# Fitting an antibody to FDXACB1

How can one binding surface satisfy exposed charges, backbone groups and hydrophobic side chains at once? This site on human ferredoxin-fold anticodon-binding domain-containing protein 1 (FDXACB1) presents all three, with a lysine-bearing loop beside a helix and several strands.

Target: LYPPCYVHDVSFWIDQKKGFDELEFHTVARAVSQDTIISIQFLSRFQHPKTQQVSLCYRLTYQTCDKALTQQQVASMQSQFRKEIQQHLYVIPR

Starting antibody Fv: VH: QVQLVQSGAEVKKPGATVKISCKVSGYTFTDYYMHWVQQAPGKGLEWMGRVDPEDGETKYDPKFQGRVTITADTSTDTAYMELSSLRSEDTAVYYCARDYYGDISYWRYFDYWGQGTLVTVSS VL: DIVMTQSPDSLAVSLGERATINCKSSQSVLYSLDNKNYLAWYQQKPGQPPKLLIYWASTRESGVPDRFSGSGSGTDFTLTISSLQAEDVAVYYCQQYYSTPTFGQGTKLEQL

Folding the sequences together gives this model.
Amino acid sequence: LYPPCYVHDVSFWIDQKKGFDELEFHTVARAVSQDTIISIQFLSRFQHPKTQQVSLCYRLTYQTCDKALTQQQVASMQSQFRKEIQQHLYVIPR
Amino acid sequence: QVQLVQSGAEVKKPGATVKISCKVSGYTFTDYYMHWVQQAPGKGLEWMGRVDPEDGETKYDPKFQGRVTITADTSTDTAYMELSSLRSEDTAVYYCARDYYGDISYWRYFDYWGQGTLVTVSS
Amino acid sequence: DIVMTQSPDSLAVSLGERATINCKSSQSVLYSLDNKNYLAWYQQKPGQPPKLLIYWASTRESGVPDRFSGSGSGTDFTLTISSLQAEDVAVYYCQQYYSTPTFGQGTKLEQL
């Protein structure tokens, strides 16, 4: 028996001088969710044709082995994750 | 005509501290990271660390962590590398180098280099 | 750290002949997110700083003669000088920037 899983996408503009530290992105996801995020999947890269700004989109899957997660708990983790990547990775969430 | 001009050669005793400057011209100093690279005599190149001149954020190679301090002074467009507790194996040429930021890359290659500063550590 | 190993350590090549320098990384430097090889080549002449030749494994820096070319992917890379000139006598380094930058030990290229 598998608990329900929740899927949330996150997209953000990167700071092209700082670059995108994908390892730190995974570290922040693990820390904020206390390992509740079981999958982090890169979905897409977009470069704005006029500004040349680059955004990335990832899919996060939340699930636990033996405890029920609520949609509200996952939404809270996702909100905190969005804040943390802005601080640690210098991205601007979309 | 990007230029990175380093301070002159230094001779130091073991245990001393050296501070090398790297003055830039020909580009906006705060737009690019500044890196420092060590080259010991007859040996290859070793990355030491970097600074973002815009906000002062640094990263250091663990080999130098605790002994190296890299800073930037935006009022003079000058980066500095300070290496403390010098040992004879720190005898080397030290380079500042500018990276070139790209699309998404976090780590980069170095498109412009300073002329190098020889630091000799001898008793 | 990703270890970069160059071969040979030195070679001698006659003017006008082809020179080939190999670089092997201890793990792949091909980043799947952008499908690029994070590999650069530098030339260093005595008393001078390194000079960038090639980045992204195969892209020549502006002003670098087209006799210089880079190739390879993943862990195995090659710098080729198609017709050696006297001014190409130097030490050549590969560098990965997939992670914390590391350089190969260098390859000394001499005129035979």
């Amino acid at each position: 028996l598998y608990p329900p899983c929740y899927v949330h996408d996150v997209s953000f503009w990167i700071d092209q001088k700082k670059g995108f530290d994908e390892l730190e992105f995974h570290t922040v996801a693990r820390a904020v969710s206390q390992d509740t995020i079981i999958s982090i999947q890169f979905l897409s890269r977009f470069q704005h044709p006029k500004t040349q700004q680059v955004s990335l989109c990832y899919r996060l899957t939340y699930q636990t082995c033996d405890k029920a997660l609520t949609q509200q708990q996952v939404a809270s983790m996702q909100s905190q994750f969005r804040k943390e990547i802005q601080q640690h990775l210098y991205v601007i969430p979309r | 005509q990007v230029q990175l001009v380093q301070s002159g050669a230094e001779v130091k005793k073991p245990g001393a501290t050296v501070k090398i400057s790297c003055k830039v011209s020909g580009y906006t100093f705060t737009d690019y990271y500044m890196h420092w690279v060590q080259q010991a005599p007859g040996k290859g190149l070793e990355w030491m660390g970097r600074v973002d001149p815009e906000d002062g954020e640094t990263k250091y190679d663990p080999k130098f962590q605790g002994r190296v301090t890299i800073t930037a002074d935006t009022s003079t467009d000058t980066a500095y590398m300070e290496l403390s507790s010098l040992r004879s194996e720190d005898t080397a040429v030290y380079y500042c180098a500018r990276d070139y930021y790209g699309d998404i890359s976090y780590w980069r290659y170095f498109d412009y280099w300073g002329q190098g500063t020889l630091v000799t550590v001898s008793s | 750290d990703i270890v970069m190993t160059q071969s040979p350590d030195s070679l001698a090549v006659s003017l006008g002949e082809r020179a080939t320098i190999n670089c092997k990384s201890s793990q792949s430097v091909l980043y799947s997110l952008d499908n690029k090889n994070y590999l650069a080549w530098y030339q260093q002449k005595p008393g001078q700083p390194p000079k960038l030749l090639i980045y992204w494994a195969s892209t020549r820096e502006s002003g670098v003669p087209d006799r210089f070319s880079g190739s390879g992917s993943g862990t195995d890379f090659t710098l080729t000088i198609s017709s050696l000139q006297a001014e190409d006598v130097a030490v050549y380094y590969c560098q990965q920037y997939y992670s914390t930058p590391t350089f190969g030990q260098g390859t000394k290229l001499e005129q035979l």

Every structure and binding outcome here is computed rather than measured. Numbering is sequential along each chain, and residues not marked heavy-chain or light-chain belong to the target.

Initially, acidic side chains in CDR-H2 pair with K17 and K18, CDR-H3 lies along the target loop, and CDR-L1 meets F20, E22 and F42. Each mutant is built from and compared with the incumbent, the best design so far.

## The light-chain loops and CDR-H3

Should light-chain L33P/S99A be considered a downgrade from the starting design?

No, it is a large predicted upgrade and becomes the incumbent. The leucine lies against F20 and F42, whereas proline meets F42 and L56. Alanine rests on L23, where serine has no lasting contact, and heavy-chain Y106 gains a backbone hydrogen bond with F20. Proline may stiffen its loop while alanine suits a nonpolar neighbor, but this mutant cannot separate their contributions.

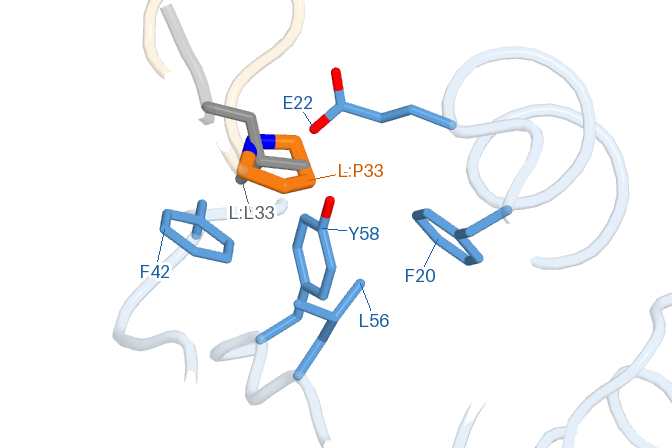
Light-chain L33P, with the old side chain gray, the new one orange, and target F20, E22, F42, L56 and Y58 blue. Each close-up shows one of several predicted models, with close polar atoms joined by dashes; the description keeps to bonds found in a majority of the models.

Is the interaction likely to be reinforced by heavy-chain G102P with light-chain W56Y?

No, it is predicted to stay much as it is, so the incumbent remains. Neither position engages the target steadily, before or after. Elsewhere, heavy-chain Y101 gains contact with Q16, while heavy-chain T30 loses its backbone hydrogen bond to K17.

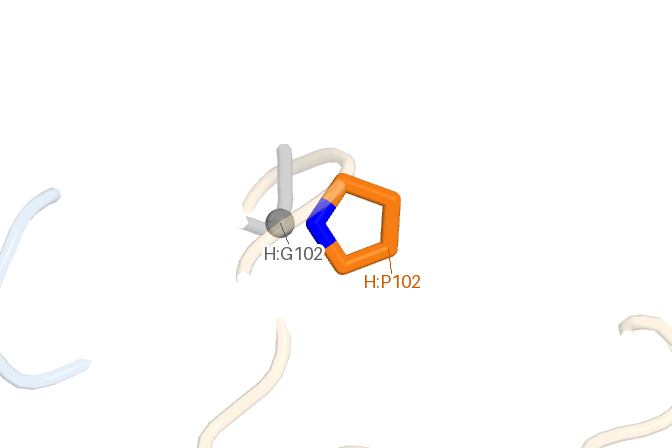
Heavy-chain G102P, with no target residue close enough to draw.

Is the effect of light-chain S32N/P33S/A99S on affinity positive, negative or null?

Strongly negative in the prediction, and the mutant is discarded. Asparagine loses the serine's hydrogen bonds to E22, replacing proline gives up L56, and the new CDR-L3 serine only grazes L23. Polar and nonpolar contacts suffer together, so no single mutation can take all the blame.

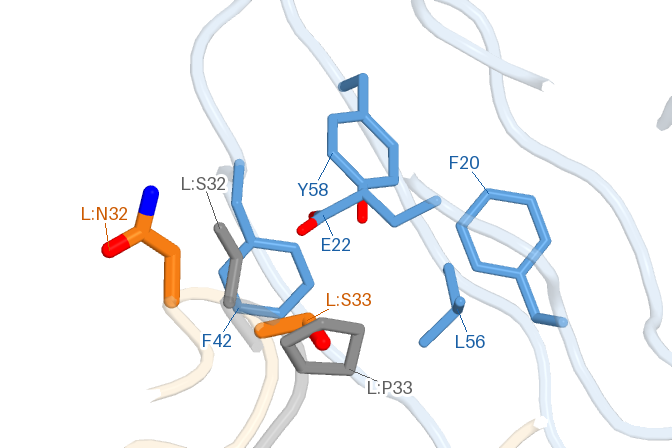
Light-chain S32N/P33S with target F20, E22, F42, L56 and Y58.

At your best estimate, does light-chain Y31F/P33S/A99S strengthen, weaken or preserve binding?

It greatly weakens predicted binding, and the incumbent stands. Phenylalanine lacks the tyrosine hydroxyl, and the ring stays on E22 but loses both its packing on F20 and the hydrogen bond to that residue's backbone. The serines again lose L56 and loosen contact with L23, leaving the hydroxyl's own value uncertain.

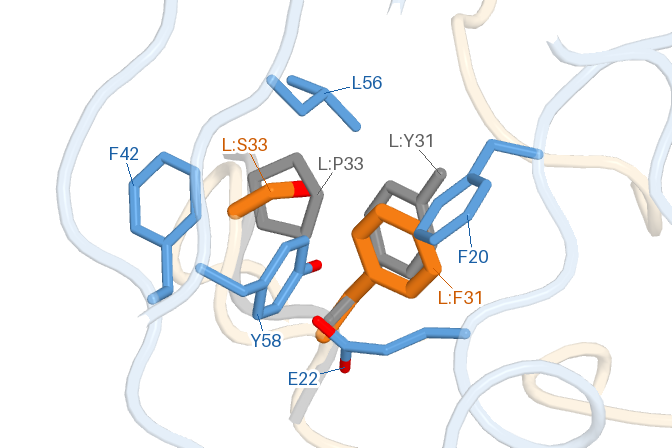
Light-chain Y31F/P33S with target F20, E22, F42, L56 and Y58.

Does light-chain A99S alone make a better or a worse binder?

A worse one, as modelled, so alanine stays. Serine still reaches L23, although light-chain Y31 no longer lies against F20. A plausible inference is that a hydroxyl beside leucine gives up water without finding a polar partner.

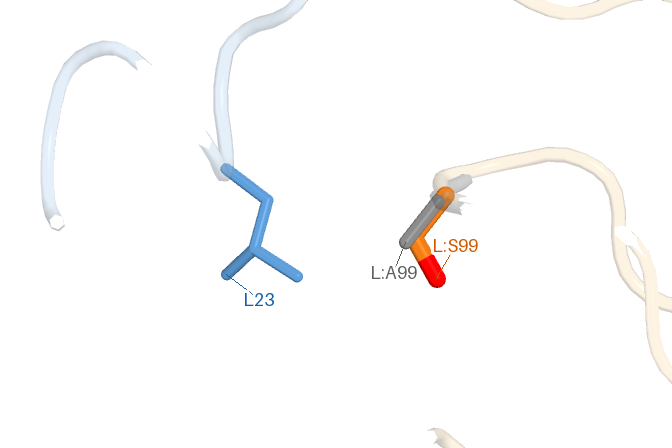
Light-chain A99S with target L23.

After light-chain Y31W/W56Y/A99S, does binding go down?

Yes, predicted binding falls sharply, and nothing is kept. Tryptophan covers F20 and E22, but hydrogen-bonds to E22 instead of the F20 backbone. Light-chain position 56 remains out of steady contact, and serine only brushes L23. Heavy-chain Y106 and W107 also lose hydrogen bonds to F20 and D21, respectively. The larger ring may disturb the fit, though the serine is already a liability.

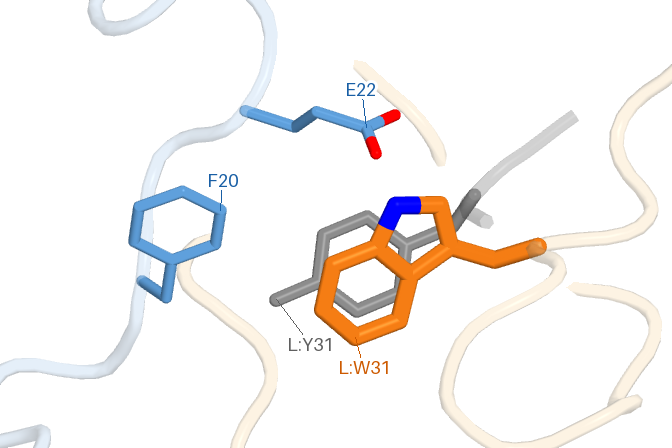
Light-chain Y31W with target F20 and E22.

## Around the lysine loop and CDR-L3

Is heavy-chain Y101F with light-chain W56Y/T100H a downgrade from the incumbent?

No, it is a slight predicted upgrade, and all three mutations carry forward. Phenylalanine just reaches K17, where the incumbent's tyrosine has no stable contact. Neither light-chain position holds the target before or after, so the contacts do little to explain the gain.

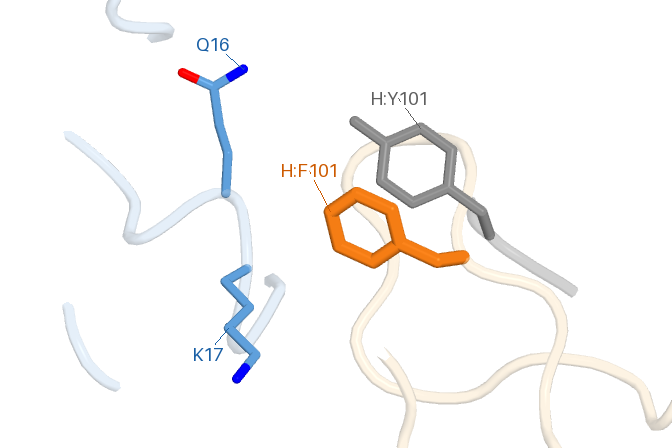
Heavy-chain Y101F with target Q16 and K17.

Is heavy-chain E57T/W107R likely to reinforce the interaction?

No, it is predicted to undermine it severely, and the incumbent stays. Glutamate forms a salt bridge with K18 and a hydrogen bond with Y90, while the short, neutral threonine scarcely reaches K18. Arginine loses the tryptophan's hydrogen bond to D21. The losses spread to the salt bridge between heavy-chain D52 and K18, and to the backbone pairing of heavy-chain I104 with F20. Both mutations make the binder more positive, which probably suits the target's lysines poorly.

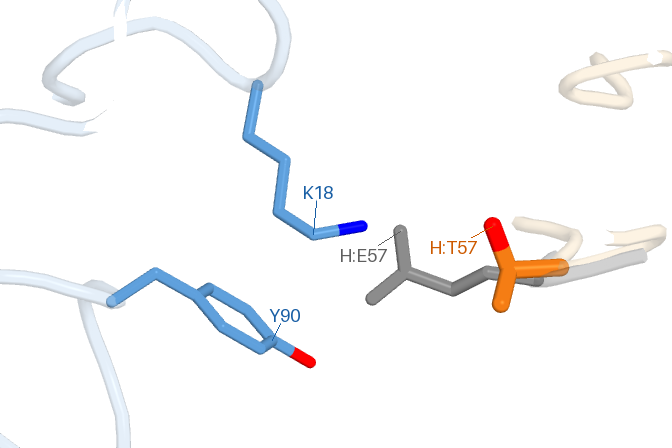
Heavy-chain E57T with target K18 and Y90.

Is the effect of light-chain A99G on affinity positive, negative or null?

Essentially null, as computed, and alanine is retained. In this background, both residues only skim L23. Since losing the methyl group is tolerated, serine's penalty more likely comes from adding a hydroxyl.

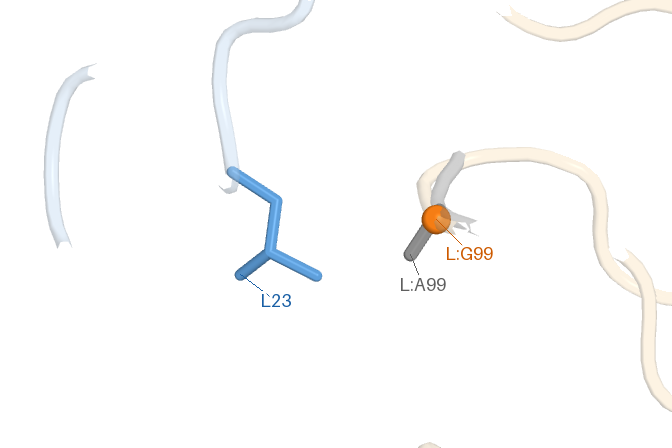
Light-chain A99G with target L23.

Would you estimate that heavy-chain G102P alone strengthens, weakens or preserves binding?

It preserves predicted binding and is not adopted. Neither glycine nor proline makes a lasting target contact, though heavy-chain R108 gains a hydrogen bond to the K18 backbone. The loop seems to accept a rigid residue here without profiting from it.

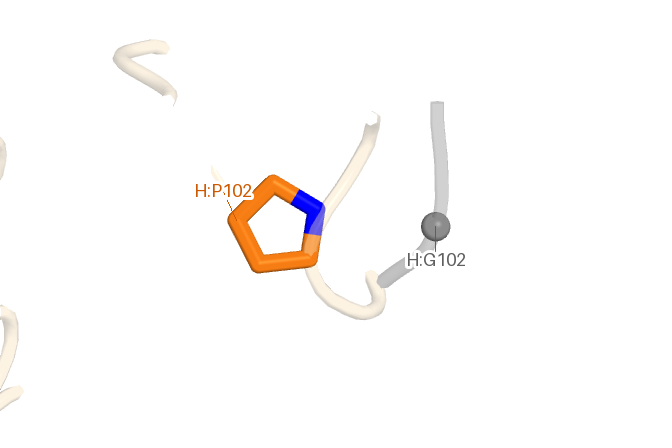
Heavy-chain G102P, with the old binder laid onto the new pose and no target residue near enough to draw.

## CDR-L1 and CDR-H1

Does light-chain S32H turn this into a better or a worse binder?

Neither: predicted binding is comparable, and the incumbent remains. Histidine keeps the serine's hydrogen bonds to E22 and its contact with F42, and also leans against E22. That extra contact brings no evident benefit.

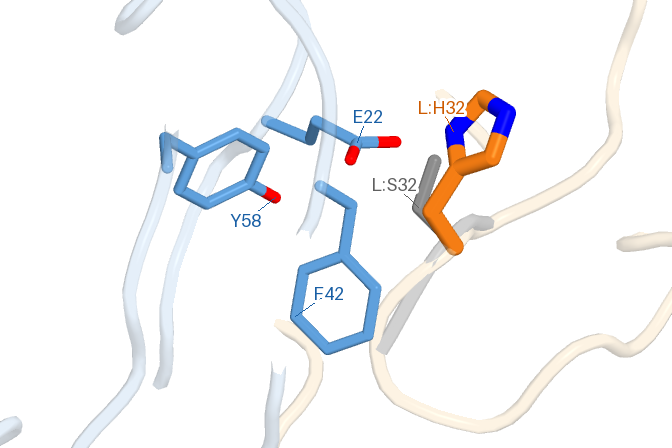
Light-chain S32H with target E22, F42 and Y58.

Does binding go down after heavy-chain T30D with light-chain S32H?

No, it rises slightly in the prediction, and this mutant becomes the incumbent. Histidine behaves as before, and aspartate keeps the threonine's backbone hydrogen bond to K17. Since histidine alone is neutral, the gain points to aspartate or to the combination. Extra negative charge near the lysines may help, although no new salt bridge appears.

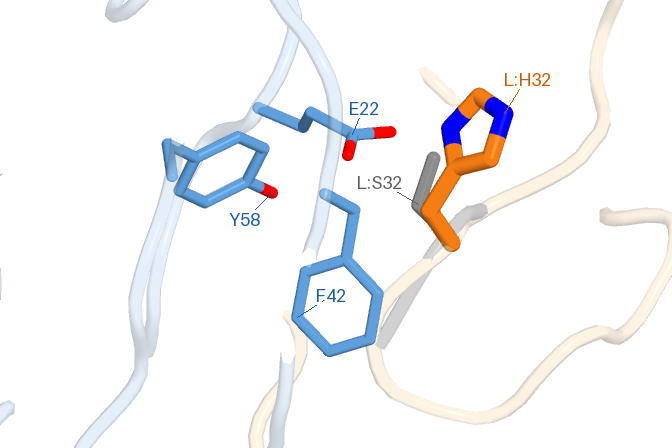
Light-chain S32H in the double mutant, with target E22, F42 and Y58.

## CDR-H3 and CDR-L3

Should heavy-chain F101Y/G102P with light-chain A99G count as a downgrade?

No, it is predicted to be a lateral move, leaving the incumbent in place. Tyrosine gives up the phenylalanine's contact with K17, heavy-chain position 102 stays disengaged, and glycine meets L23 more lightly than alanine. These small packing losses appear tolerable.

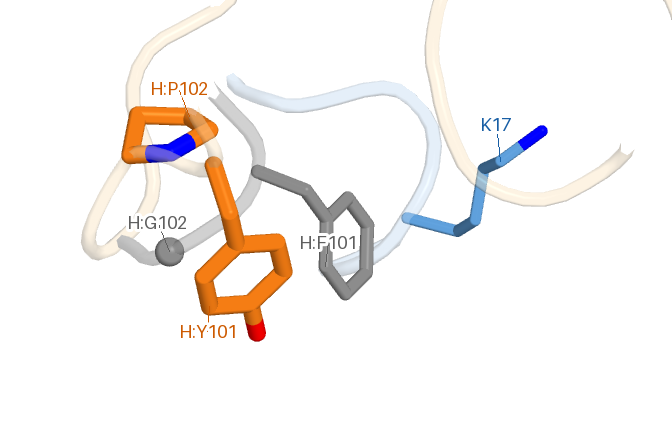
Heavy-chain F101Y/G102P with target K17.

Is the interaction likely to be reinforced by heavy-chain I104V?

No, the modelled interaction is about as strong, and isoleucine stays. Valine, one carbon smaller, loses L56 but retains I14, R45, V54 and the backbone pairing with F20. Reaching L56 from here therefore seems dispensable.

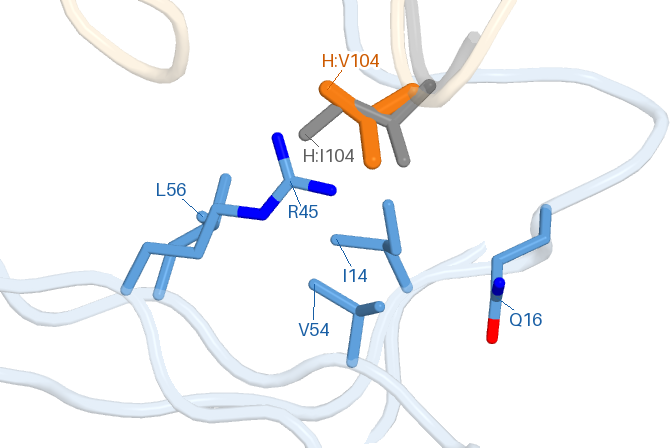
Heavy-chain I104V with target I14, Q16, R45, V54 and L56.

Is the effect of heavy-chain I104Y with light-chain A99F positive, negative or null?

Negative for predicted affinity, so neither mutation is kept. Tyrosine retains the isoleucine's contacts except L56, but neighboring heavy-chain D103 loses its salt bridge with R45. Phenylalanine touches D21 as well as L23. Because valine loses L56 harmlessly, aromatic bulk at either position or the broken salt bridge is a likelier cause.

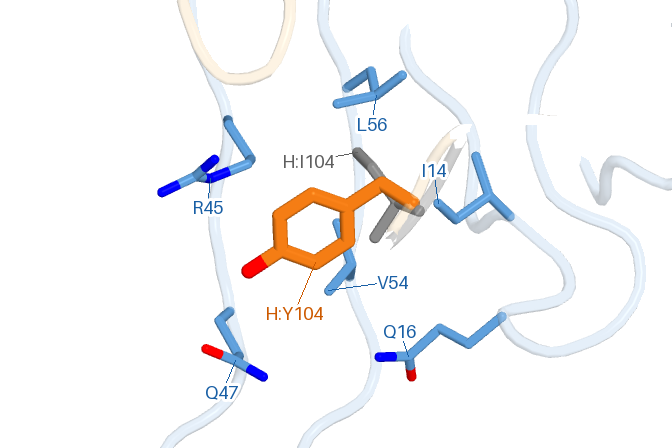
Heavy-chain I104Y with target I14, Q16, R45, Q47, V54 and L56.

## The whole interface

The best design carries heavy-chain T30D/Y101F and light-chain S32H/L33P/W56Y/S99A/T100H. Its interface is confidently modelled, and it is predicted to bind far better than the start.

Final sequence: VH: QVQLVQSGAEVKKPGATVKISCKVSGYTFDDYYMHWVQQAPGKGLEWMGRVDPEDGETKYDPKFQGRVTITADTSTDTAYMELSSLRSEDTAVYYCARDYFGDISYWRYFDYWGQGTLVTVSS VL: DIVMTQSPDSLAVSLGERATINCKSSQSVLYHPDNKNYLAWYQQKPGQPPKLLIYYASTRESGVPDRFSGSGSGTDFTLTISSLQAEDVAVYYCQQYYAHPTFGQGTKLEQL

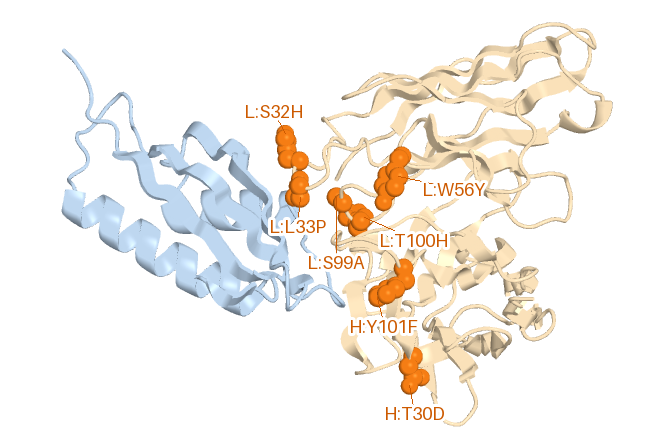
The final complex, with the target pale blue, the binder pale orange and side chains that differ from the start as orange spheres.

The predictions favor acidic heavy-chain residues at 52, 54, 55 and 57 around K17 and K18, perhaps helped by another at 30. They also favor keeping heavy-chain D103 against R45 and heavy-chain W107 against D21. A branched aliphatic residue at heavy-chain 104 suits I14 and V54, and joins heavy-chain Y106 in pairing with the F20 backbone.

On the light chain, they favor tyrosine at 31, a residue at 32 that keeps hydrogen bonding to E22 (serine or histidine), proline at 33 against F42 and L56, and alanine or glycine at 99 beside L23.

The clearest thing to avoid is serine at light-chain 99. Combined mutants also argue, less directly, against making the heavy-chain surface more positive, giving up the CDR-L1 contacts, or placing bulky aromatics at heavy-chain 104 and light-chain 99.